Nanobody design against invasion protein IalB

A leucine on a strand of IalB, an invasion protein from Alphaproteobacteria, lay at the middle of the site covered by the starting nanobody, within reach of all three of its CDR loops. All structures and binding effects described here were predicted by a model, and none was measured in an experiment.

Target sequence: MSVLKSVALSAVGAIFLASSAGADTFEKYGEVEGWKVFADNEKQSCLIEAVDAAENVVQMGLTSDKSAAYVGVFTKAKTDIKSGDKEAVVIDIDGDLYVGEATGMRGNITKGYSGGYVLSDDPKFVEDVAKKYIMTVFPEKEYAFSVNLAGTYKAIEMVKKCNAELNG

Starting nanobody: QVQLVESGGGLVQAGGSLRLSCAASGSTSNIKLMGWYRQAPGKQRELVAAINSGGSIKYADSVKGRFTISRDNAKNTVYLQMNSLKPGDTAVYYCNLIKKSGPTYLDYWGQGTQVTVSS

Predicted complex (target, then binder):
Amino acid sequence: MSVLKSVALSAVGAIFLASSAGADTFEKYGEVEGWKVFADNEKQSCLIEAVDAAENVVQMGLTSDKSAAYVGVFTKAKTDIKSGDKEAVVIDIDGDLYVGEATGMRGNITKGYSGGYVLSDDPKFVEDVAKKYIMTVFPEKEYAFSVNLAGTYKAIEMVKKCNAELNG
Amino acid sequence: QVQLVESGGGLVQAGGSLRLSCAASGSTSNIKLMGWYRQAPGKQRELVAAINSGGSIKYADSVKGRFTISRDNAKNTVYLQMNSLKPGDTAVYYCNLIKKSGPTYLDYWGQGTQVTVSS
Repeated sequence: MSVLKSVALSAVGAIFLASSAGADTFEKYGEVEGWKVFADNEKQSCLIEAVDAAENVVQMGLTSDKSAAYVGVFTKAKTDIKSGDKEAVVIDIDGDLYVGEATGMRGNITKGYSGGYVLSDDPKFVEDVAKKYIMTVFPEKEYAFSVNLAGTYKAIEMVKKCNAELNG
Repeated sequence: QVQLVESGGGLVQAGGSLRLSCAASGSTSNIKLMGWYRQAPGKQRELVAAINSGGSIKYADSVKGRFTISRDNAKNTVYLQMNSLKPGDTAVYYCNLIKKSGPTYLDYWGQGTQVTVSS
């Protein structure tokens, strides 16, 4: 079951996405090595987030049923991604490419962003996110950006603790 | 330059099977991802399946359990085994390849092969 951080990005539908993103109330759980850890009390799951100087956003967590990991990647740069678009979102993690769908789902991301989620139940994906150094988002596009993965291992460990506290 | 040649499309009855192949030729060093996309009339192109250089695989939810992607690295060829085909699988299927050339990623697309599933 995919992460339901809804909403489809429609043409000129930025207001709809802002409502959906703004409805989630994230509670800060902690911070480690540049990664903020949040508890999403509506979804009963925890995530990490980093925002760079260009306001690009990376989020990581587990789906609500814990069956898959996700990486959400979002940019304010002009893109050709449209609401409901099922074209690939590609990320590079130190030379290994992973692909997901630009489904228009933004979680708590507000108006002006484009992106999507890469979901995988492959343990290699989780290992790469936690232990590698550089992720490049949209590496085949002119709007590519890089993410320093330093600190994700410790942040993911904090997410695990956060998740255990939410679930009891 | 990379050329992608798809083969194996055609007409098949619902419940049947097809095997697509995509052979890459030309400047094929540093292939990082190969995969299949499809586009039905009036719809946007969508991912079907992809496999990276390390062997990690992604399937669209709509094809999991029915389709299998595989590759032959010696031949720079990717295959899509399509079982239990449904009329909703009718589309043009495109091969895609992403490679790295120096600091730059390049993507290449085949011309597509038609798959038609009759009810």

Residues are numbered sequentially along each chain, without an antibody numbering scheme. Every change was made in the nanobody and compared with the parent, meaning the best design up to that point.

At the start, the target's Leu97 was surrounded by Lys32 and Leu33 of CDR1 and by Ile98 and Tyr105 of CDR3, while Asn52 of CDR2 hydrogen-bonded to its backbone. CDR2 also reached the target's Val99 and Asp122, and the nanobody framework lay against target residues Asp85, Lys86 and Ala88.

1. The pair p.Lys32Gln (CDR1) and p.Asn52Trp (CDR2) was strongly disfavored by the calculation and was dropped. In the parent, Lys32 rested against the target's Leu97 and Asn52 bonded to that residue's backbone. The variant could not be placed reliably on the target. An indole may have been too bulky for a spot where a small amide approached the main chain, although neither change was tested alone.

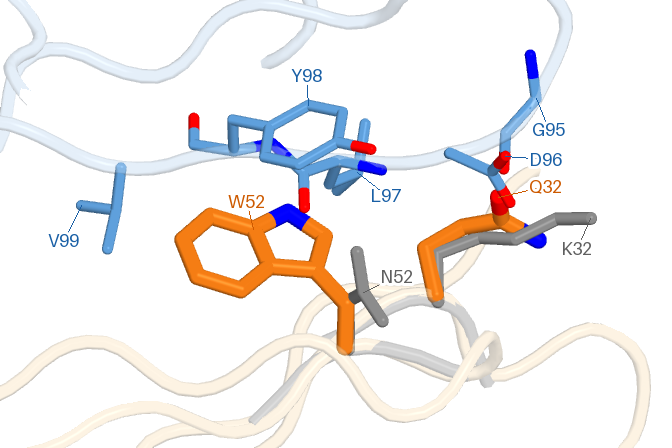
p.Asn52Trp and p.Lys32Gln overlaid on the parent's pose near target Asp96, Leu97 and Tyr98, with old side chains gray, new ones orange and target residues blue. Each close-up shows one of several predicted models, with close polar atoms joined by dashes; the text goes by what most predictions agree on, which may be fewer bonds.

2. For p.Tyr105Trp with p.Asp107Tyr, both in CDR3, the predicted effect was strongly negative, and the parent stayed. Tyr105 had hydrogen-bonded to the target's Asp92 and fitted against Asp92, Leu97, Pro139 and Glu140, whereas Asp107 only grazed Glu140. No dependable pose emerged for the variant. Disturbing the closely surrounded tyrosine seemed the likelier cause, but the two changes could not be separated.

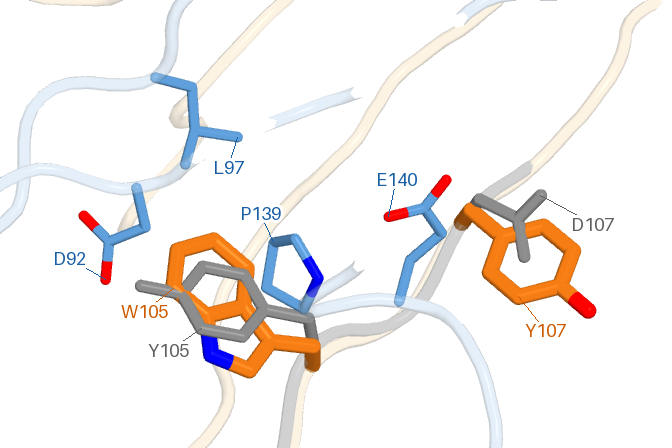
p.Tyr105Trp and p.Asp107Tyr overlaid on the parent's pose beside target Asp92, Leu97, Pro139 and Glu140.

3. With p.Tyr105Arg alone, the nanobody was predicted to bind much worse, and the change was discarded. Arginine might seem suited to the target's acidic Asp92 and Glu140, yet the model found no convincing complex. The tyrosine ring had also covered the target's Leu97 and Pro139, which suggested that a flat, largely nonpolar shape mattered more here than an opposite charge.

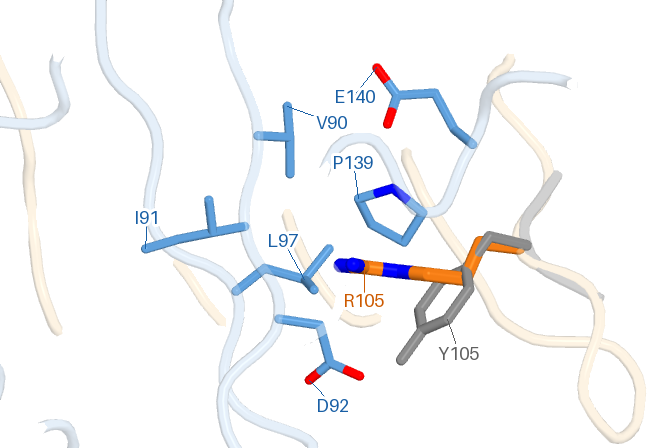
p.Tyr105Arg overlaid on the parent's pose among target Asp92, Leu97, Pro139 and Glu140.

4. The CDR2 change p.Ala50Val left predicted binding about the same and was not kept. Alanine had only brushed the target's Val99. Valine made fuller contact with it, as did the nanobody's Leu33. A larger nonpolar side chain evidently fitted here, but the added contact brought no clear benefit.

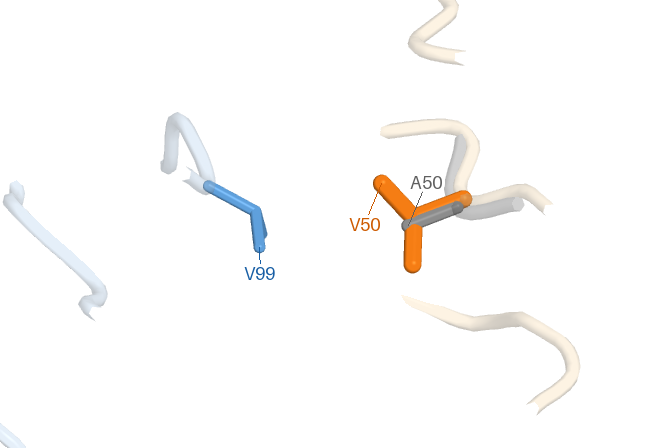
p.Ala50Val beside target Val99.

5. The calculation disfavored p.Leu33Ile in CDR1, so leucine remained. Isoleucine preserved the contact with the target's Leu97 and added one with Val99, and the nanobody's Asp107 settled against target Glu140. These contacts did not explain the loss. Branching closer to the backbone may have suited the loop less well.

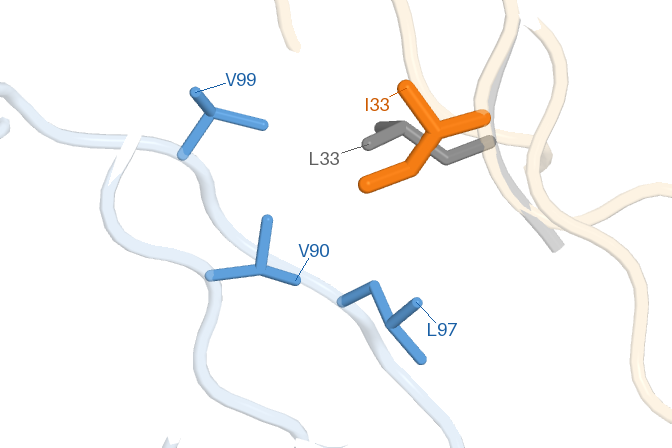
p.Leu33Ile with target Val90, Leu97 and Val99.

6. Together, p.Lys32His, p.Leu33Phe and p.Asn52Phe were predicted to bind far worse and were set aside. All three original residues had met the target's Leu97, the CDR1 pair through side-chain contact and Asn52 through its hydrogen bond. The variant's position on the target was uncertain. Three rings may have crowded this part of the strand, and phenylalanine had no polar group to replace the amide of Asn52.

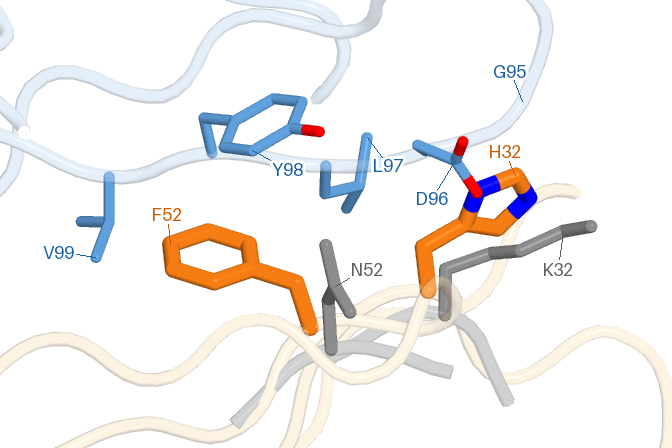
p.Asn52Phe and p.Lys32His overlaid on the parent's pose along target Gly95 to Val99.

7. The predicted effect of p.Asn52Asp and p.Ser56Arg in CDR2 was negative, and neither was retained. The parent had hydrogen bonds from Asn52 to the target's Leu97 backbone and from Ser56 to its Asp122. Arginine could in principle have paired with Asp122, but no trustworthy pose was obtained. Aspartate has the size of asparagine without its donor group, a possible drawback next to a backbone carbonyl.

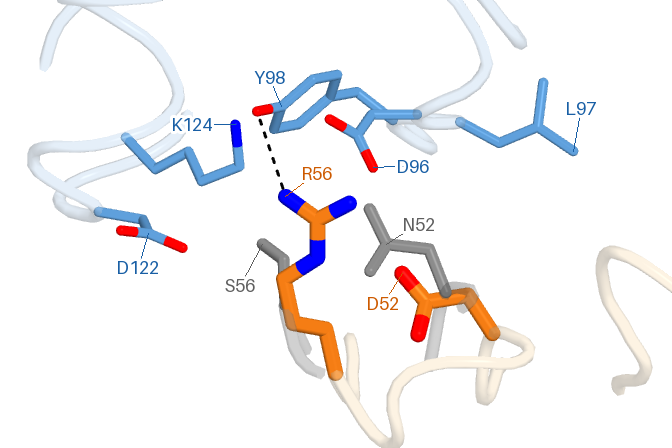
p.Ser56Arg and p.Asn52Asp near target Leu97, Tyr98, Asp122 and Lys124.

8. Combining p.Asn52Tyr with p.Lys58Thr in CDR2 had a large negative predicted effect, leaving the parent in place. Asn52 had bonded to the target's Leu97 backbone and Lys58 had lain across Val99, while the variant had no well-defined placement. This matched the earlier variants with a ring at position 52, though shortening residue 58 could also have contributed.

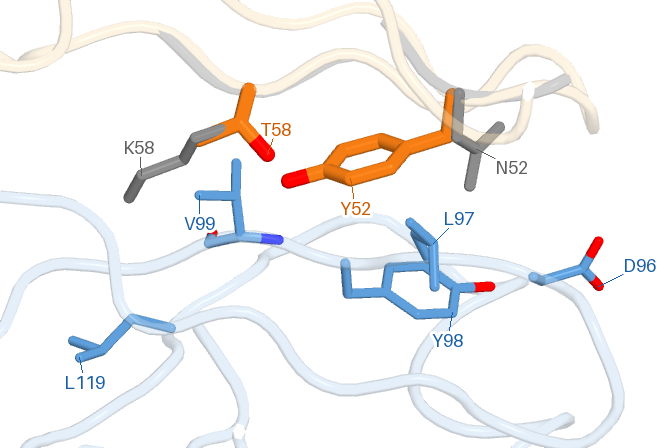
p.Asn52Tyr and p.Lys58Thr overlaid on the parent's pose near target Leu97, Tyr98 and Val99.

9. On its own, p.Lys58Tyr was favored by the calculation, and the variant became the parent. Lysine had touched the target's Val99, and tyrosine extended the contact to Gly100. Glycine leaves a strand's backbone exposed, which plausibly offered a good surface for a flat ring. Elsewhere in the nanobody, Leu33 reached target Val90, and framework Leu47 met Ala88 and formed a main-chain hydrogen bond with Lys86. Gln44 lost touch with the target's Asp85.

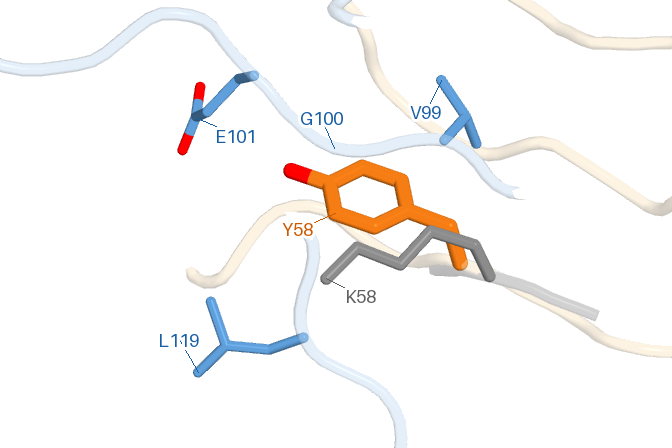
p.Lys58Tyr beside target Val99, Gly100 and Glu101.

10. A variant carrying p.Lys32Met, p.Asn52Met and p.Tyr105His, one in each CDR, was predicted to bind worse and was not pursued. Met32 touched the target's Gly95 as well as Leu97. Met52 lay against Leu97 and Val99 but gave up the backbone hydrogen bond. His105 kept the bond to target Asp92 but no longer reached Leu97. The nanobody's Leu33, Tyr37 and Leu47 also lost contacts, although Gln44 regained target Asp85. The missing bond and the smaller ring were both plausible costs.

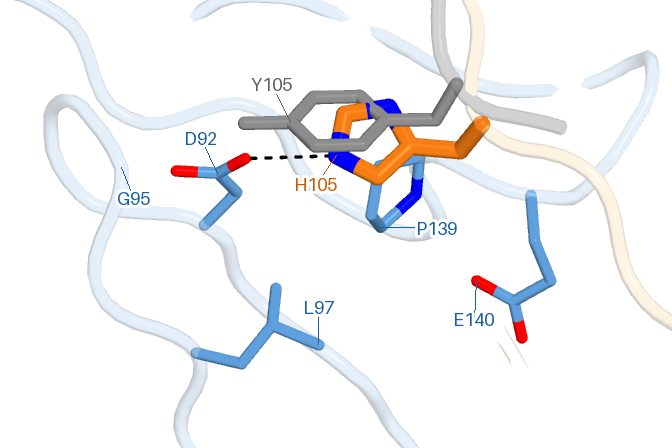
p.Tyr105His with target Asp92, Leu97, Pro139 and Glu140.

11. For p.Ala50Met with p.Ser56Trp in CDR2, the predicted effect was positive, and both were carried forward. Methionine rested on the target's Val99, which alanine had hardly reached. Ser56 had touched target Tyr98 and bonded to Asp122. Tryptophan spread across Tyr98, Val99, Ser120 and Asp122, and hydrogen-bonded to Ser120 instead. In the framework, Arg45 gained a salt bridge to target Glu87, while Tyr37 left Ala88. Broader coverage of the strands probably helped, but the share due to each change was unknown.

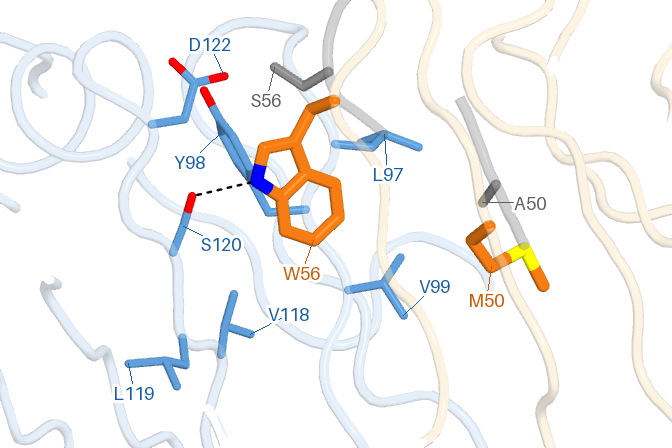
p.Ser56Trp and p.Ala50Met against target Tyr98, Val99, Ser120 and Asp122.

12. The calculation strongly disfavored the combination of p.Asn52Lys, p.Tyr58Leu and p.Asp107Ser, which was rejected. Lys52 still bonded to the target's Leu97 backbone, and Ser107 touched Glu140. Leu58, however, lay over target Gly100 and Glu101 and no longer covered Val99, with the nanobody's Leu47 also meeting Glu101. Met50 lost Val99 too, and Trp56 lost both target Tyr98 and the bond to Ser120. Keeping the hydrogen bond at position 52 was apparently not enough when the rest of CDR2 loosened.

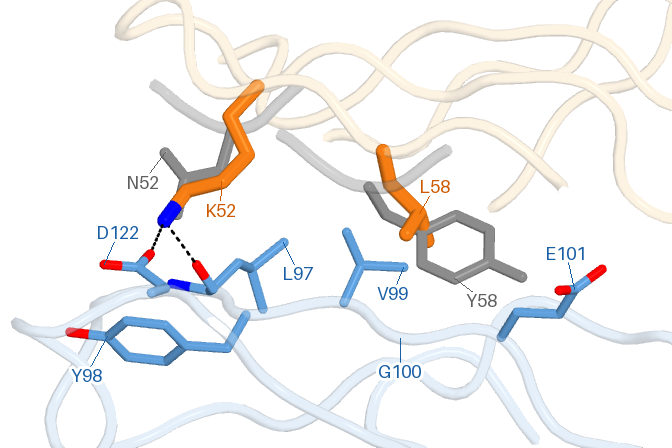
p.Tyr58Leu and p.Asn52Lys along target Leu97 to Glu101.

13. With p.Gly54Phe in CDR2 and p.Lys99Arg and p.Asp107Glu in CDR3, the nanobody was predicted to bind better, and this became the new parent. Gly54 had made no lasting contact, whereas phenylalanine lay against the target's Asp96, Tyr98 and the helix residue Lys124. Glu107, longer than aspartate, formed a salt bridge with target Lys141, though it also pressed against the like-charged Glu140. Nanobody position 99 had no steady contact before or after. Gln44 gained a hydrogen bond to target Asp85, and the nanobody's Ile98 lost Leu97. The ring and the salt bridge were both candidate explanations, and neither was isolated.

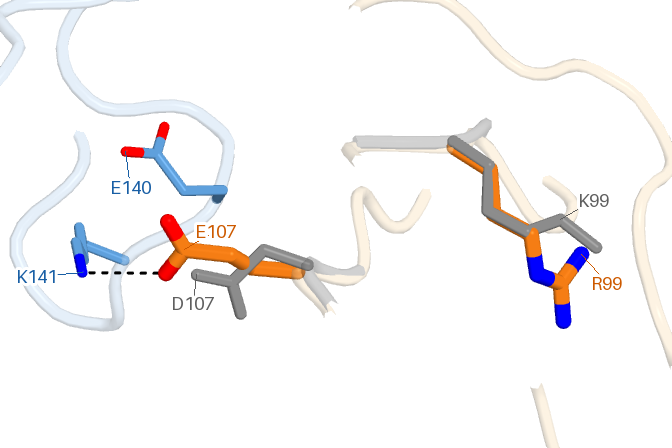
p.Asp107Glu and p.Lys99Arg with target Glu140 and Lys141.

14. The changes p.Tyr58Thr (CDR2) and p.Ile98Met (CDR3) together had a negative predicted effect and were not adopted. Threonine touched the target's Val99 and bonded to its backbone, but left Gly100 uncovered. Met98 added target Leu97 to the Glu140 contact that isoleucine had made. The nanobody's Lys32, Leu33 and Lys100 gained interactions with target Gly95, Leu97 and Asp92, respectively. However, Phe54 lost target Lys124, and the bonds from Trp56 to Ser120 and Gln44 to Asp85 disappeared. The gains seemingly did not make up for these losses and the missing ring at position 58.

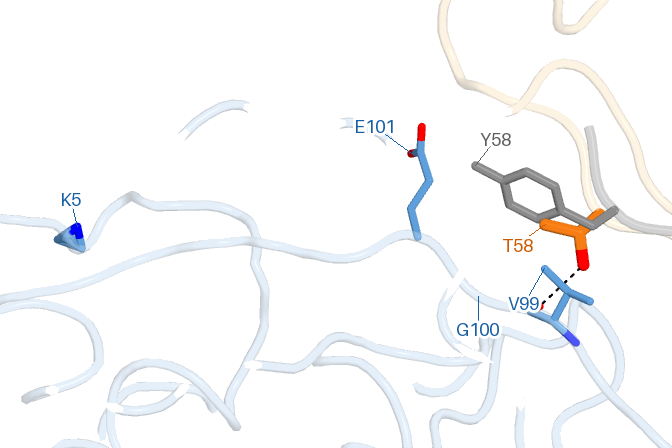
p.Tyr58Thr beside target Val99, Gly100 and Glu101.

15. Predicted binding was much worse after p.Phe54Leu, p.Tyr105Asp and p.Glu107Gln, so the parent was kept. The nanobody adopted a different pose. Residue 54 left the target's Asp96, Tyr98 and Lys124 and made a backbone hydrogen bond with Lys86. Asp105 ended up near the like-charged target Asp122, and Gln107 had no stable partner. Putting a carboxylate into the tyrosine's place between target Asp92 and Glu140 may have driven the shift, though the other changes could have contributed.

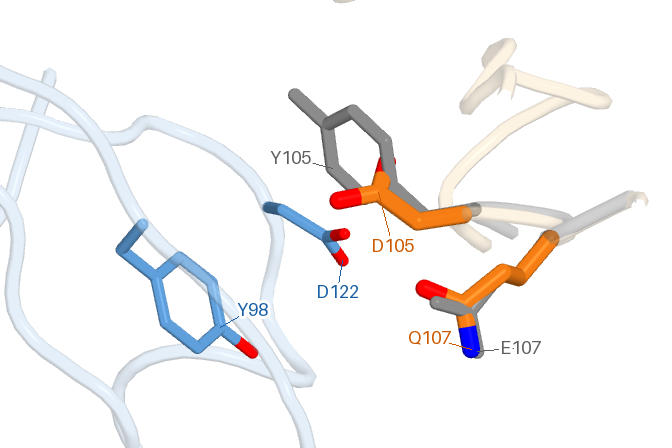
p.Tyr105Asp and p.Glu107Gln near target Tyr98 and Asp122, with the old nanobody overlaid on the new pose.

16. The calculation was essentially neutral toward p.Phe54Ser, p.Tyr58Phe and p.Tyr105Phe, and the parent did not change. Ser54 traded the ring's contacts for a hydrogen bond to the target's Asp96. Phe58 covered target Val99 and Gly100 and also reached Glu101. Phe105 kept the tyrosine's neighbors without bonding to Asp92, and the nanobody's Leu33 and Ile98 returned to target Leu97. Unless opposing effects canceled, the rings at positions 58 and 105 mattered more than their hydroxyls, and position 54 did not require a ring.

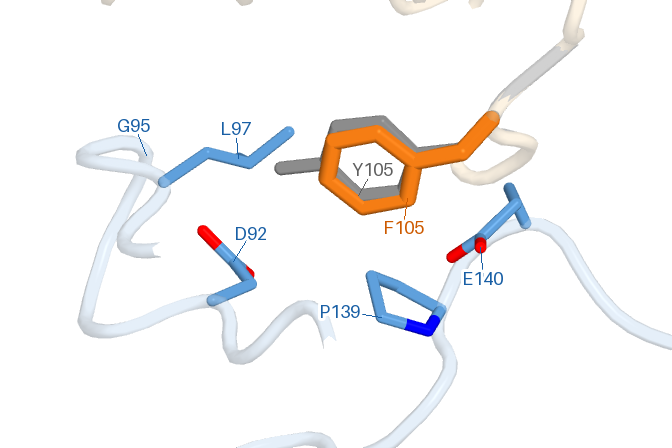
p.Tyr105Phe among target Asp92, Leu97, Pro139 and Glu140.

17. The charge reversal p.Glu107Lys made little predicted difference and was not carried forward. It removed the salt bridge to the target's Lys141 and set two positive charges close together, but also ended the close approach to the negative Glu140. The nanobody's Ile98 lost its contact with Glu140 as well. With opposite charges adjacent on this target loop, either sign probably met some repulsion, so the salt bridge seemed to be worth little overall.

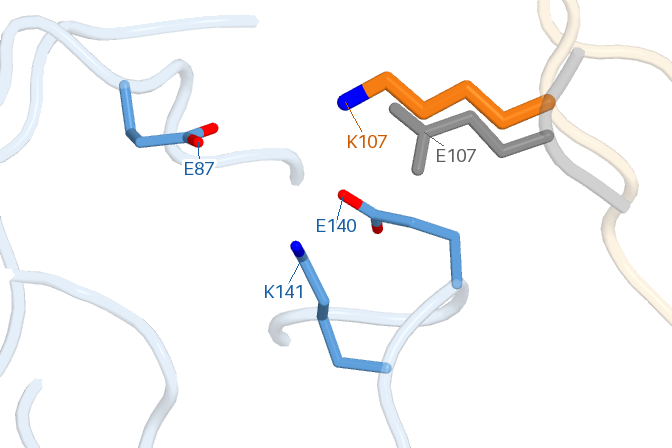
p.Glu107Lys near target Glu87, Glu140 and Lys141.

18. After p.Trp56Leu, predicted binding was about level with the parent, which was retained. Leucine stayed against the target's Tyr98 and Asp122 but lost Val99 and Ser120, including the hydrogen bond. Meanwhile the nanobody's Lys32 bonded to the backbone of target Gly95, Leu33 touched Leu97, and Tyr58 bonded to Glu101. A smaller nonpolar side chain appeared sufficient, perhaps helped by these adjustments.

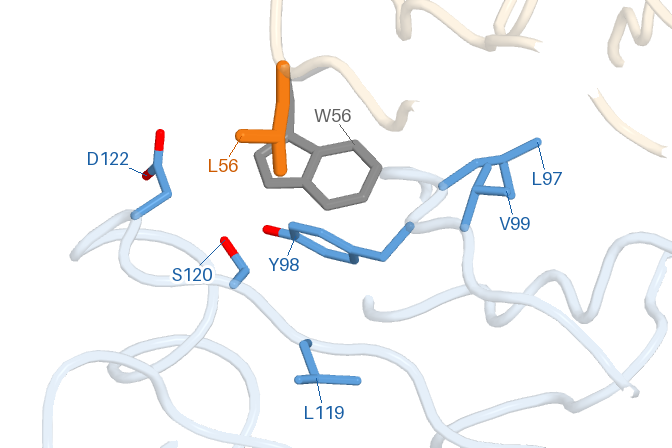
p.Trp56Leu with target Tyr98, Val99, Ser120 and Asp122.

The best design overall came from trial 13 and carried p.Ala50Met, p.Gly54Phe, p.Ser56Trp, p.Lys58Tyr, p.Lys99Arg and p.Asp107Glu. It was predicted to bind far better than the starting nanobody, and its interface was modeled with confidence.

Final nanobody: QVQLVESGGGLVQAGGSLRLSCAASGSTSNIKLMGWYRQAPGKQRELVAMINSFGWIYYADSVKGRFTISRDNAKNTVYLQMNSLKPGDTAVYYCNLIRKSGPTYLEYWGQGTQVTVSS

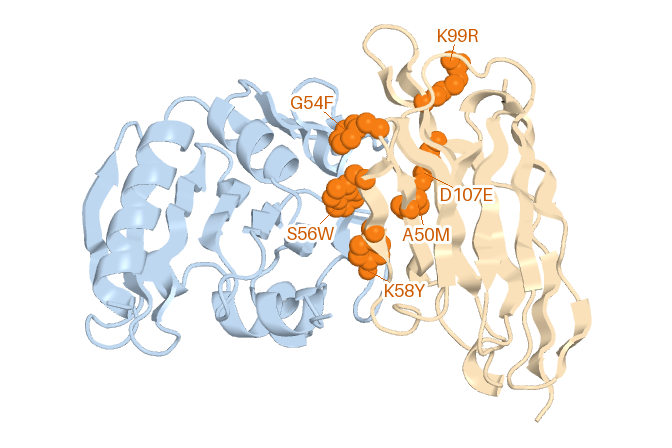
The whole final complex, with IalB pale blue, the nanobody pale orange and side chains that differ from the start shown as orange spheres.

Overall, the predictions favored a binder that covered the target's strand from Asp96 to Gly100 with nonpolar and aromatic side chains. The clearest preferences were for a six-membered ring at nanobody position 58, over target Val99 and Gly100, and another at 105, between target Asp92, Leu97, Pro139 and Glu140. Tyrosine served at both, and phenylalanine appeared tolerated. Leucine was preferred to isoleucine at 33. Asparagine at 52, bonded to the target's Leu97 backbone, was best left alone: every variant replacing it scored worse, although all carried other changes.

The predictions allowed more freedom elsewhere. Nanobody position 50 accepted valine or methionine against target Val99, 56 accepted tryptophan or leucine against Tyr98, 54 appeared to take phenylalanine or serine beside Asp96, and 107 took either charge. Framework residues 44 to 47 supported the pose along target Asp85 to Ala88 but were never varied. The choices to avoid, according to the calculation, were a charged residue at 105, bulky rings at 52, and giving up the ring at 58.